# Variants of a minibinder against TsaE

The target is the tRNA threonylcarbamoyladenosine biosynthesis protein TsaE from Gammaproteobacteria.

Target sequence: MTDYQCFIADGMQMQAFGAKLALCCKQLSLLELQGDLGAGKTTLTRGFLRGLGVTGAVKSPTYTLVELYECVDMNIAHFDLYRLADPEELLFIGIEDYLADRLCIVEWPEKGQGVLPVADLECVISYDNEGRHLYFKAGSQAGQQALLQLQSVMLR

Starting minibinder sequence: MKTFLIIAADEETVLRYARRATRQAVEEEGYPPSAVTVQSYRQERDAESGKPFWSITFLIEAQ

All structures and changes in binding described here are computational predictions, and none is a laboratory measurement.

## E48R

The starting sequence is the first working design, and because it cannot be placed reliably on TsaE, its contacts are unknown. E48R reverses a charge in one of its loops. The mutant is predicted to bind worse and is set aside. Its placement is also uncertain, so no contact explains the loss.

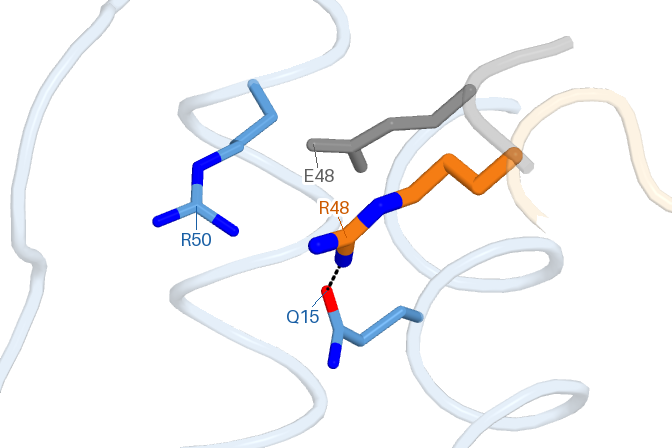
E48R with target Q15 and R50, showing the old side chain in gray, the new one in orange and target residues in blue. Throughout, dashed lines are the polar contacts of just the one model drawn; only those that persist from model to model count as bonds in the text.

## A8K + A9Y

Two binder alanines grow larger, A8 in the first strand becoming lysine and A9 in the adjoining loop becoming tyrosine. Predicted binding is worse. The complex remains ill defined, and the effects of the added charge and bulk cannot be separated.

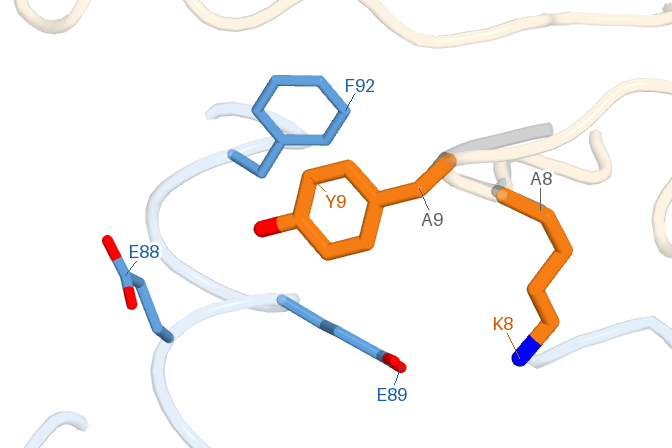
A8K + A9Y with target E88, E89 and F92, the old binder superimposed on the new pose.

## E48Q

Glutamine removes the charge of the binder's loop residue E48 while keeping its approximate shape. The mutant is predicted to bind about as well as the working design, still without a settled position, and is not kept. Taken with E48R, this suggests that losing the negative charge is tolerated better than gaining a positive one.

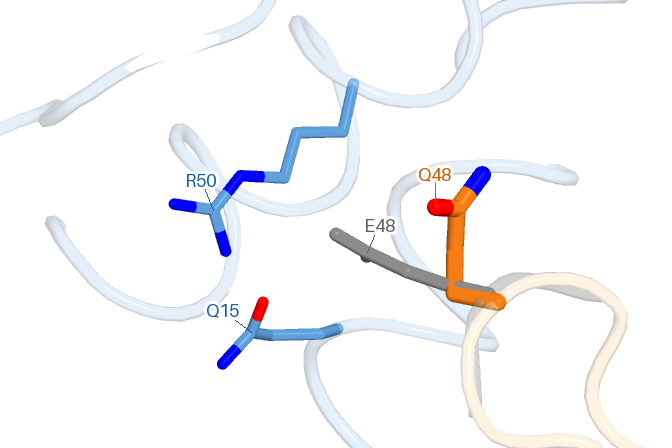
E48Q with target Q15 and R50.

## I6G + E48K

This mutant strips the side chain from I6 in the binder's first strand and puts lysine at loop position 48. It is predicted to bind worse and yields no dependable contacts. Glycine may destabilize the strand, and lysine repeats the charge reversal of E48R, so either edit could be responsible.

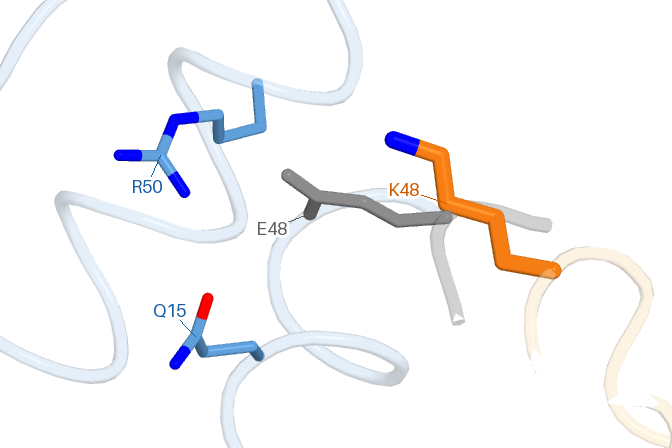
E48K with target Q15 and R50.

## Y17F + R42E

Y17 in the binder's helix loses its hydroxyl, while R42 in the second strand turns from positive to negative. The prediction is for worse binding. With no trustworthy arrangement of the two chains, the cause stays open.

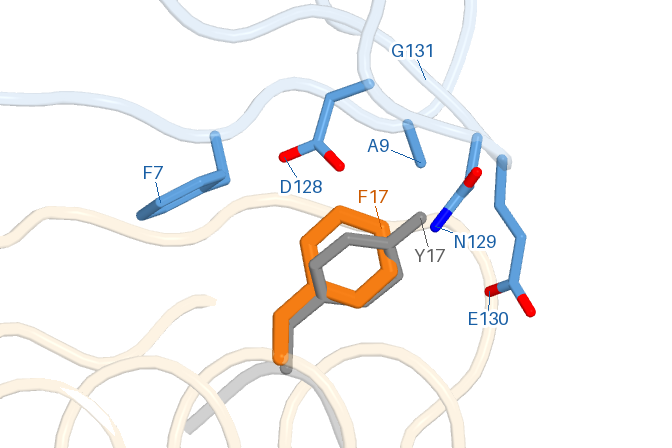
Y17F with target F7, A9 and D128 to G131.

## Y17E

Here the helix residue Y17 alone changes, trading its aromatic ring for an acidic side chain. Predicted binding is essentially unchanged, and the edit is not adopted. The binder still has no clear placement, but the tyrosine appears dispensable in this background.

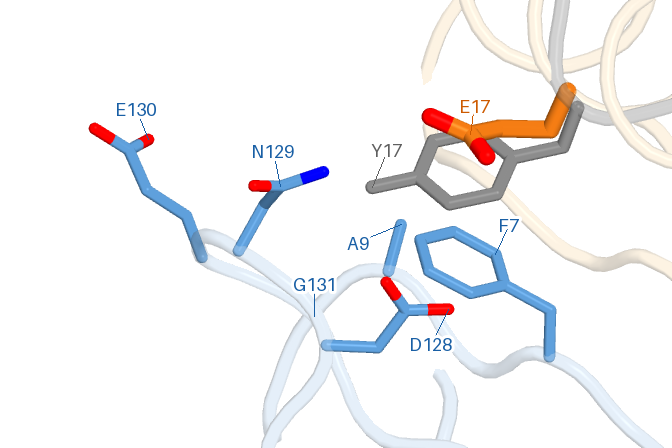
Y17E with target F7, A9 and D128 to G131.

## I6K

A flexible, charged lysine replaces the hydrophobic I6 in the binder's first strand. This mutant is predicted to bind worse. A charge may suit the position poorly, although the modelled complex is too uncertain to show why.

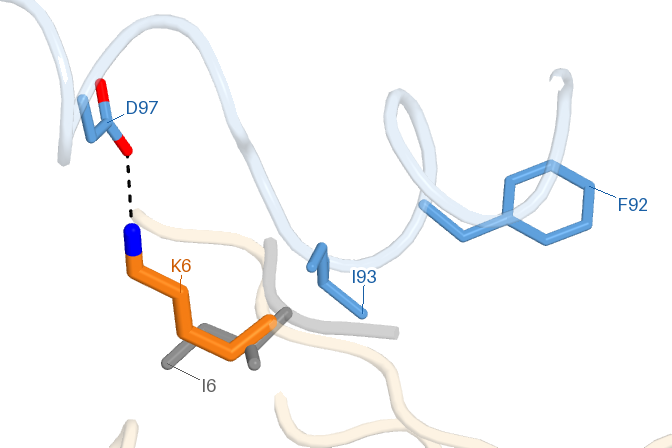
I6K with target F92, I93 and D97, the old binder superimposed on the new pose.

## Y17R + R42E

Arginine at position 17 of the binder's helix accompanies the charge reversal at position 42 of its second strand. Binding is predicted to be worse, again with no reliable contacts. Both mutants carrying R42E lose ground, which casts suspicion on that edit without isolating it.

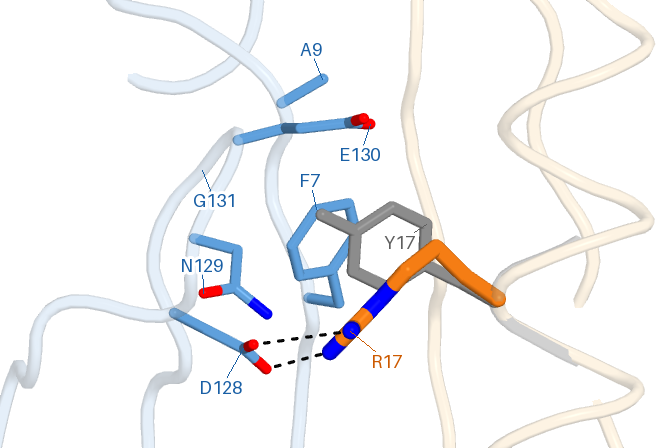
Y17R with target F7, A9 and D128 to G131.

## A8N

The binder's A8, at the end of the first strand, becomes a polar asparagine. The mutant is predicted to bind worse, and its position on TsaE is unresolved. Together with A8K + A9Y, it tentatively suggests a preference for a small side chain here.

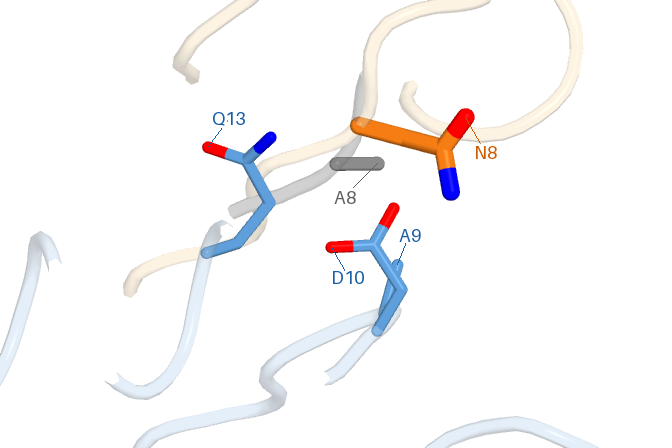
A8N with target A9, D10 and Q13.

## A9S + F53Y

Each edit adds a hydroxyl to the binder, one at loop residue A9 and one at F53 in the third strand. Predicted binding stays about level, and no definite interface emerges. The starting sequence remains the working design.

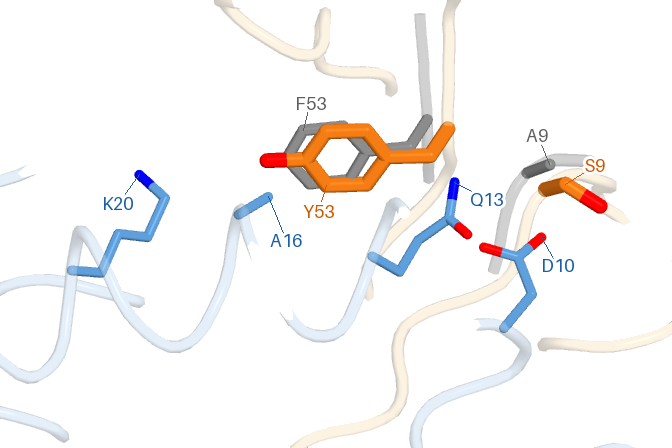
A9S + F53Y with target D10, Q13, A16 and K20.

## K2A + E44K

The binder loses a positive charge at K2 in its first strand, and E44 in its second strand turns from acidic to basic. The pair makes no appreciable difference to predicted binding and is left behind. Without a credible placement, two neutral edits cannot be told from two that cancel.

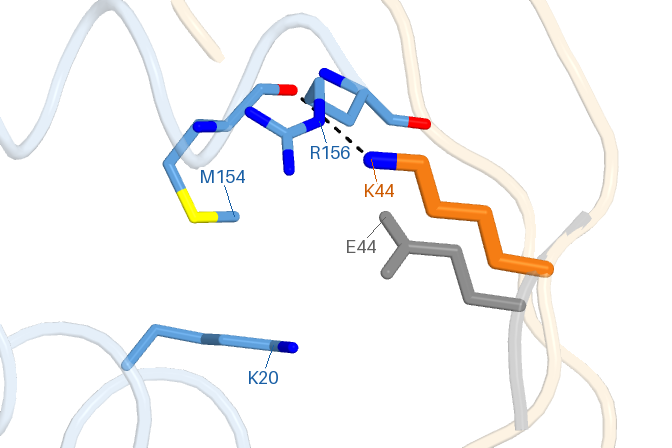
E44K with target K20, M154 and R156.

## T3V + I6A

Both edits lie in the binder's first strand, where neither old residue has assignable contacts. T3V exchanges a hydroxyl for a methyl group, and I6A shortens a hydrophobic side chain. The mutant is predicted to bind far better and becomes the working design.

The binder now takes a well-defined position. Its V3 forms backbone hydrogen bonds with target D3 and Q5, as paired β-strands do, and rests against target T2, Y4 and Q151. Binder A6 only grazes target F7. Valine favors strands and may suit this partly nonpolar patch, while alanine may relieve crowding near F7 without the flexibility of glycine. Neither edit is tested alone, so the gain belongs to the pair.

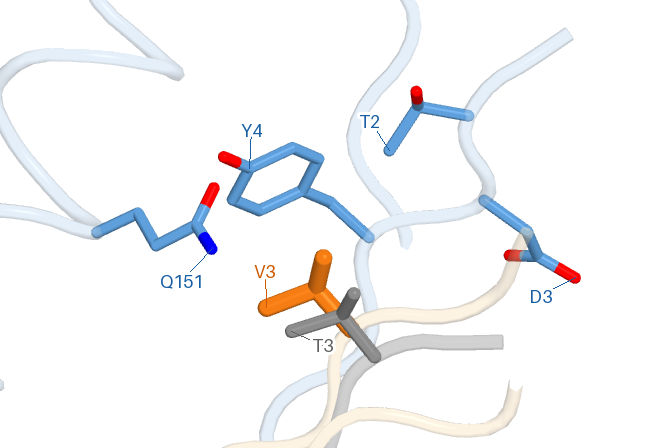
T3V with target T2, D3, Y4 and Q151.

## T57Q

T57, in the binder's third strand, makes only glancing contact with target M154 and is lengthened to glutamine. Predicted binding is far better, and the edit joins the working design.

Q57 hydrogen-bonds to target Y4 and to the backbone of Q151, and lies against Q151 and M154. Elsewhere, binder L5 gains contact with target Y4, and binder Q39 now touches and hydrogen-bonds to Q151, although binder I7 loses contact with target I8. The longer side chain probably reaches polar partners that threonine cannot, bridging the target's N-terminal strand and C-terminal helix.

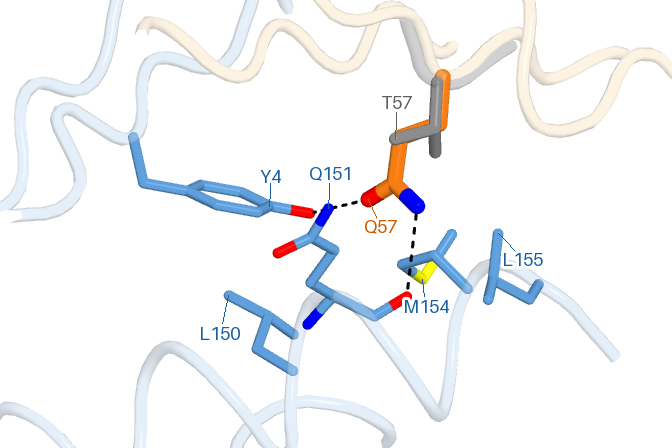
T57Q with target Y4, L150, Q151, M154 and L155.

## I7L

In the binder's first strand, I7 makes backbone hydrogen bonds with target F7 and A9 and sits against Q13 and F17. With its isomer leucine in place, the mutant is predicted to bind better, and the edit is carried forward. L7 has the same partners, so the contacts do not explain the gain. Moving the branch point outward may simply improve the fit against target F17.

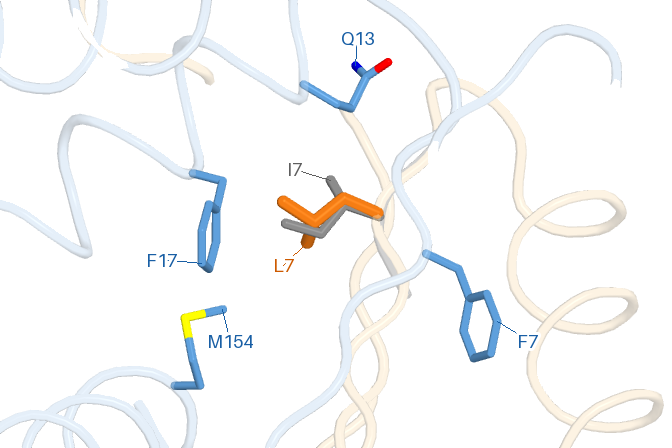
I7L with target F7, Q13, F17 and M154.

## R42K + F53Y

These edits make conservative changes to the binder's second and third strands. R42 hydrogen-bonds to the backbone of target M154 and L155 but lies near the similarly charged target K20, while F53 leans on target M12, Q13 and A16. The mutant is predicted to bind about equally well and is not retained.

K42 keeps the bond to M154, loses that to L155, touches target R156 and is no longer close to K20. Y53 keeps the contacts of phenylalanine. The lost bond and the eased repulsion may roughly balance.

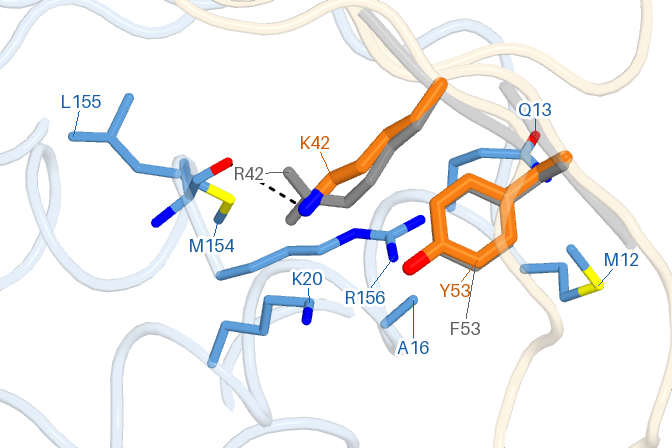
R42K + F53Y with target M12, Q13, A16, K20 and M154 to R156.

## F53Y

The binder's F53, whose ring meets M12, Q13 and A16 on a target helix, now becomes tyrosine on its own. Predicted binding hardly moves, and the working design keeps phenylalanine. Y53 meets the same residues, suggesting that the hydroxyl adds little. Elsewhere, binder A6 and T13 replace F4 and A21 against target F7, and binder Y17 loses touch with target A9.

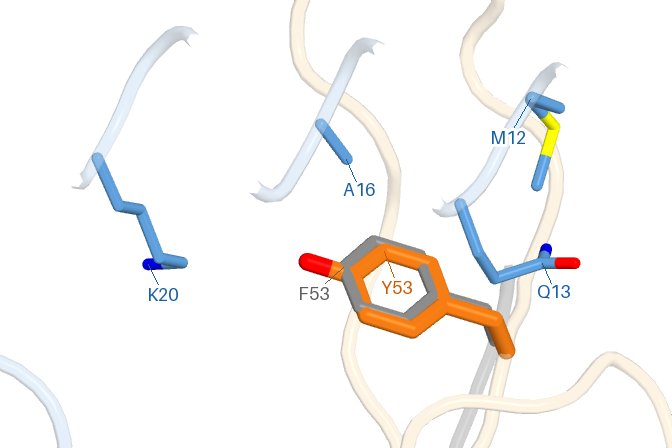
F53Y with target M12, Q13, A16 and K20.

## E29D + Q39E

One edit shortens E29, a binder helix residue with no persistent target contact. The other adds a charge at Q39 in the second strand, which hydrogen-bonds to target Q151 and touches both Q151 and L155. Binding is predicted to be much the same, and neither edit is kept.

D29 likewise finds no lasting partner, and E39 preserves the contacts of glutamine, plausibly because either can accept a hydrogen bond. Packing around target F7 and A9 shifts just as with F53Y, so that shift is probably not specific to these edits.

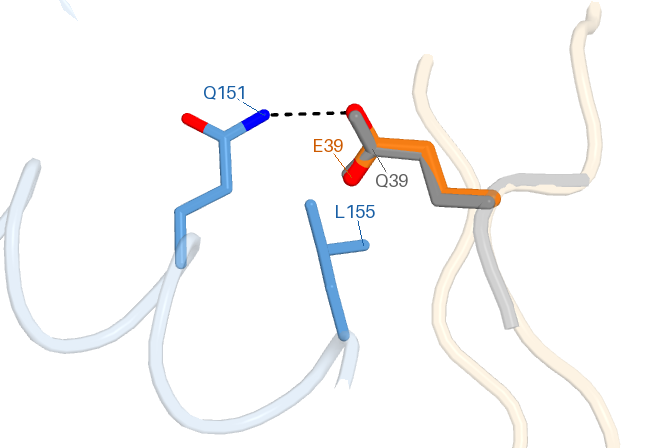
Q39E with target Q151 and L155.

## Y17E + F58L

Glutamate replaces the binder's helix residue Y17, which lies against target F7 and A9. Leucine replaces F58 in the third strand, which has no consistent contact with TsaE. The mutant is predicted to bind better, and both edits enter the working design.

The contacts do not account for this. E17 still touches F7 but loses A9 and sits near the negative charge of target D128. Binder V3 also loses target T2, and binder A21 loses target F7. F58L might adjust the binder's internal packing, but it cannot take the credit, because the neutral result for Y17E alone comes from a different background.

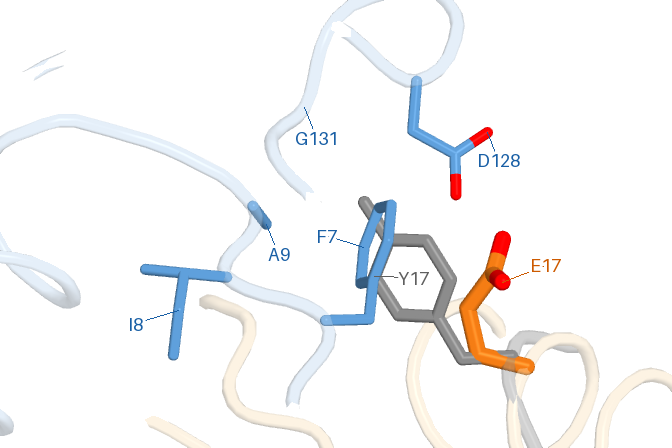
Y17E with target F7, I8, A9, D128 and G131.

## L5Y + A8Q

Both edits enlarge side chains in the binder's first strand. L5 nestles among target Y4, C6, F17 and M154 and forms backbone hydrogen bonds with Q5 and F7, whereas A8 only brushes target A9 and Q13. The mutant is predicted to bind far worse and is discarded.

The binder can no longer be positioned with confidence. Tyrosine may be too large and polar for the space that leucine fills, disrupting the strand pairing. A8Q could also contribute, since every mutant that enlarges A8 fares worse.

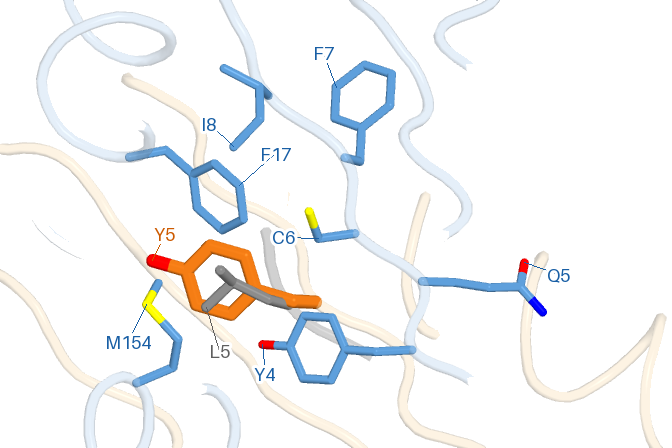
L5Y with target Y4 to I8, F17 and M154.

## T3V + I6A + I7L + Y17E + T57Q + F58L

The best design of the series carries these edits. It has a confidently modelled interface and is predicted to bind far better than the start.

Final sequence: MKVFLALAADEETVLREARRATRQAVEEEGYPPSAVTVQSYRQERDAESGKPFWSIQLLIEAQ

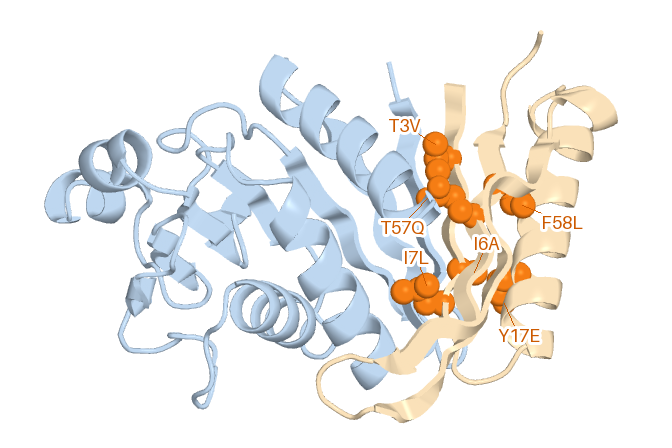
The final complex, with the target in pale blue, the binder in pale orange and side chains that differ from the start as orange spheres.

## What the predictions favor against TsaE

The predictions favor a binder strand that pairs with the target from D3 to A9, through the backbone of binder positions 1, 3, 5 and 7. Aliphatic side chains suit this strand: valine at 3 against target Y4 and Q151, leucine at 5 among Y4, C6, F17 and M154, and leucine at 7 against I8, Q13 and F17.

At the target's C-terminal helix, they favor polar side chains that reach hydrogen-bonding partners, above all glutamine at binder position 57. Binder Q39, S40 and R42 add further bonds, with glutamate apparently tolerated at 39 and lysine at 42. Either phenylalanine or tyrosine at 53 covers target Q13 and A16. Binder R20, E44 and E48 form modelled salt bridges with target D128, K20 and R50, respectively, although their value in the final design is untested.

The predictions disfavor arginine at binder position 48, lysine at 6 and asparagine at 8, and the best design has alanine at both 6 and 8. Paired edits warn, less directly, against glycine at 6, an acidic residue at 42 and a bulky aromatic side chain at 5.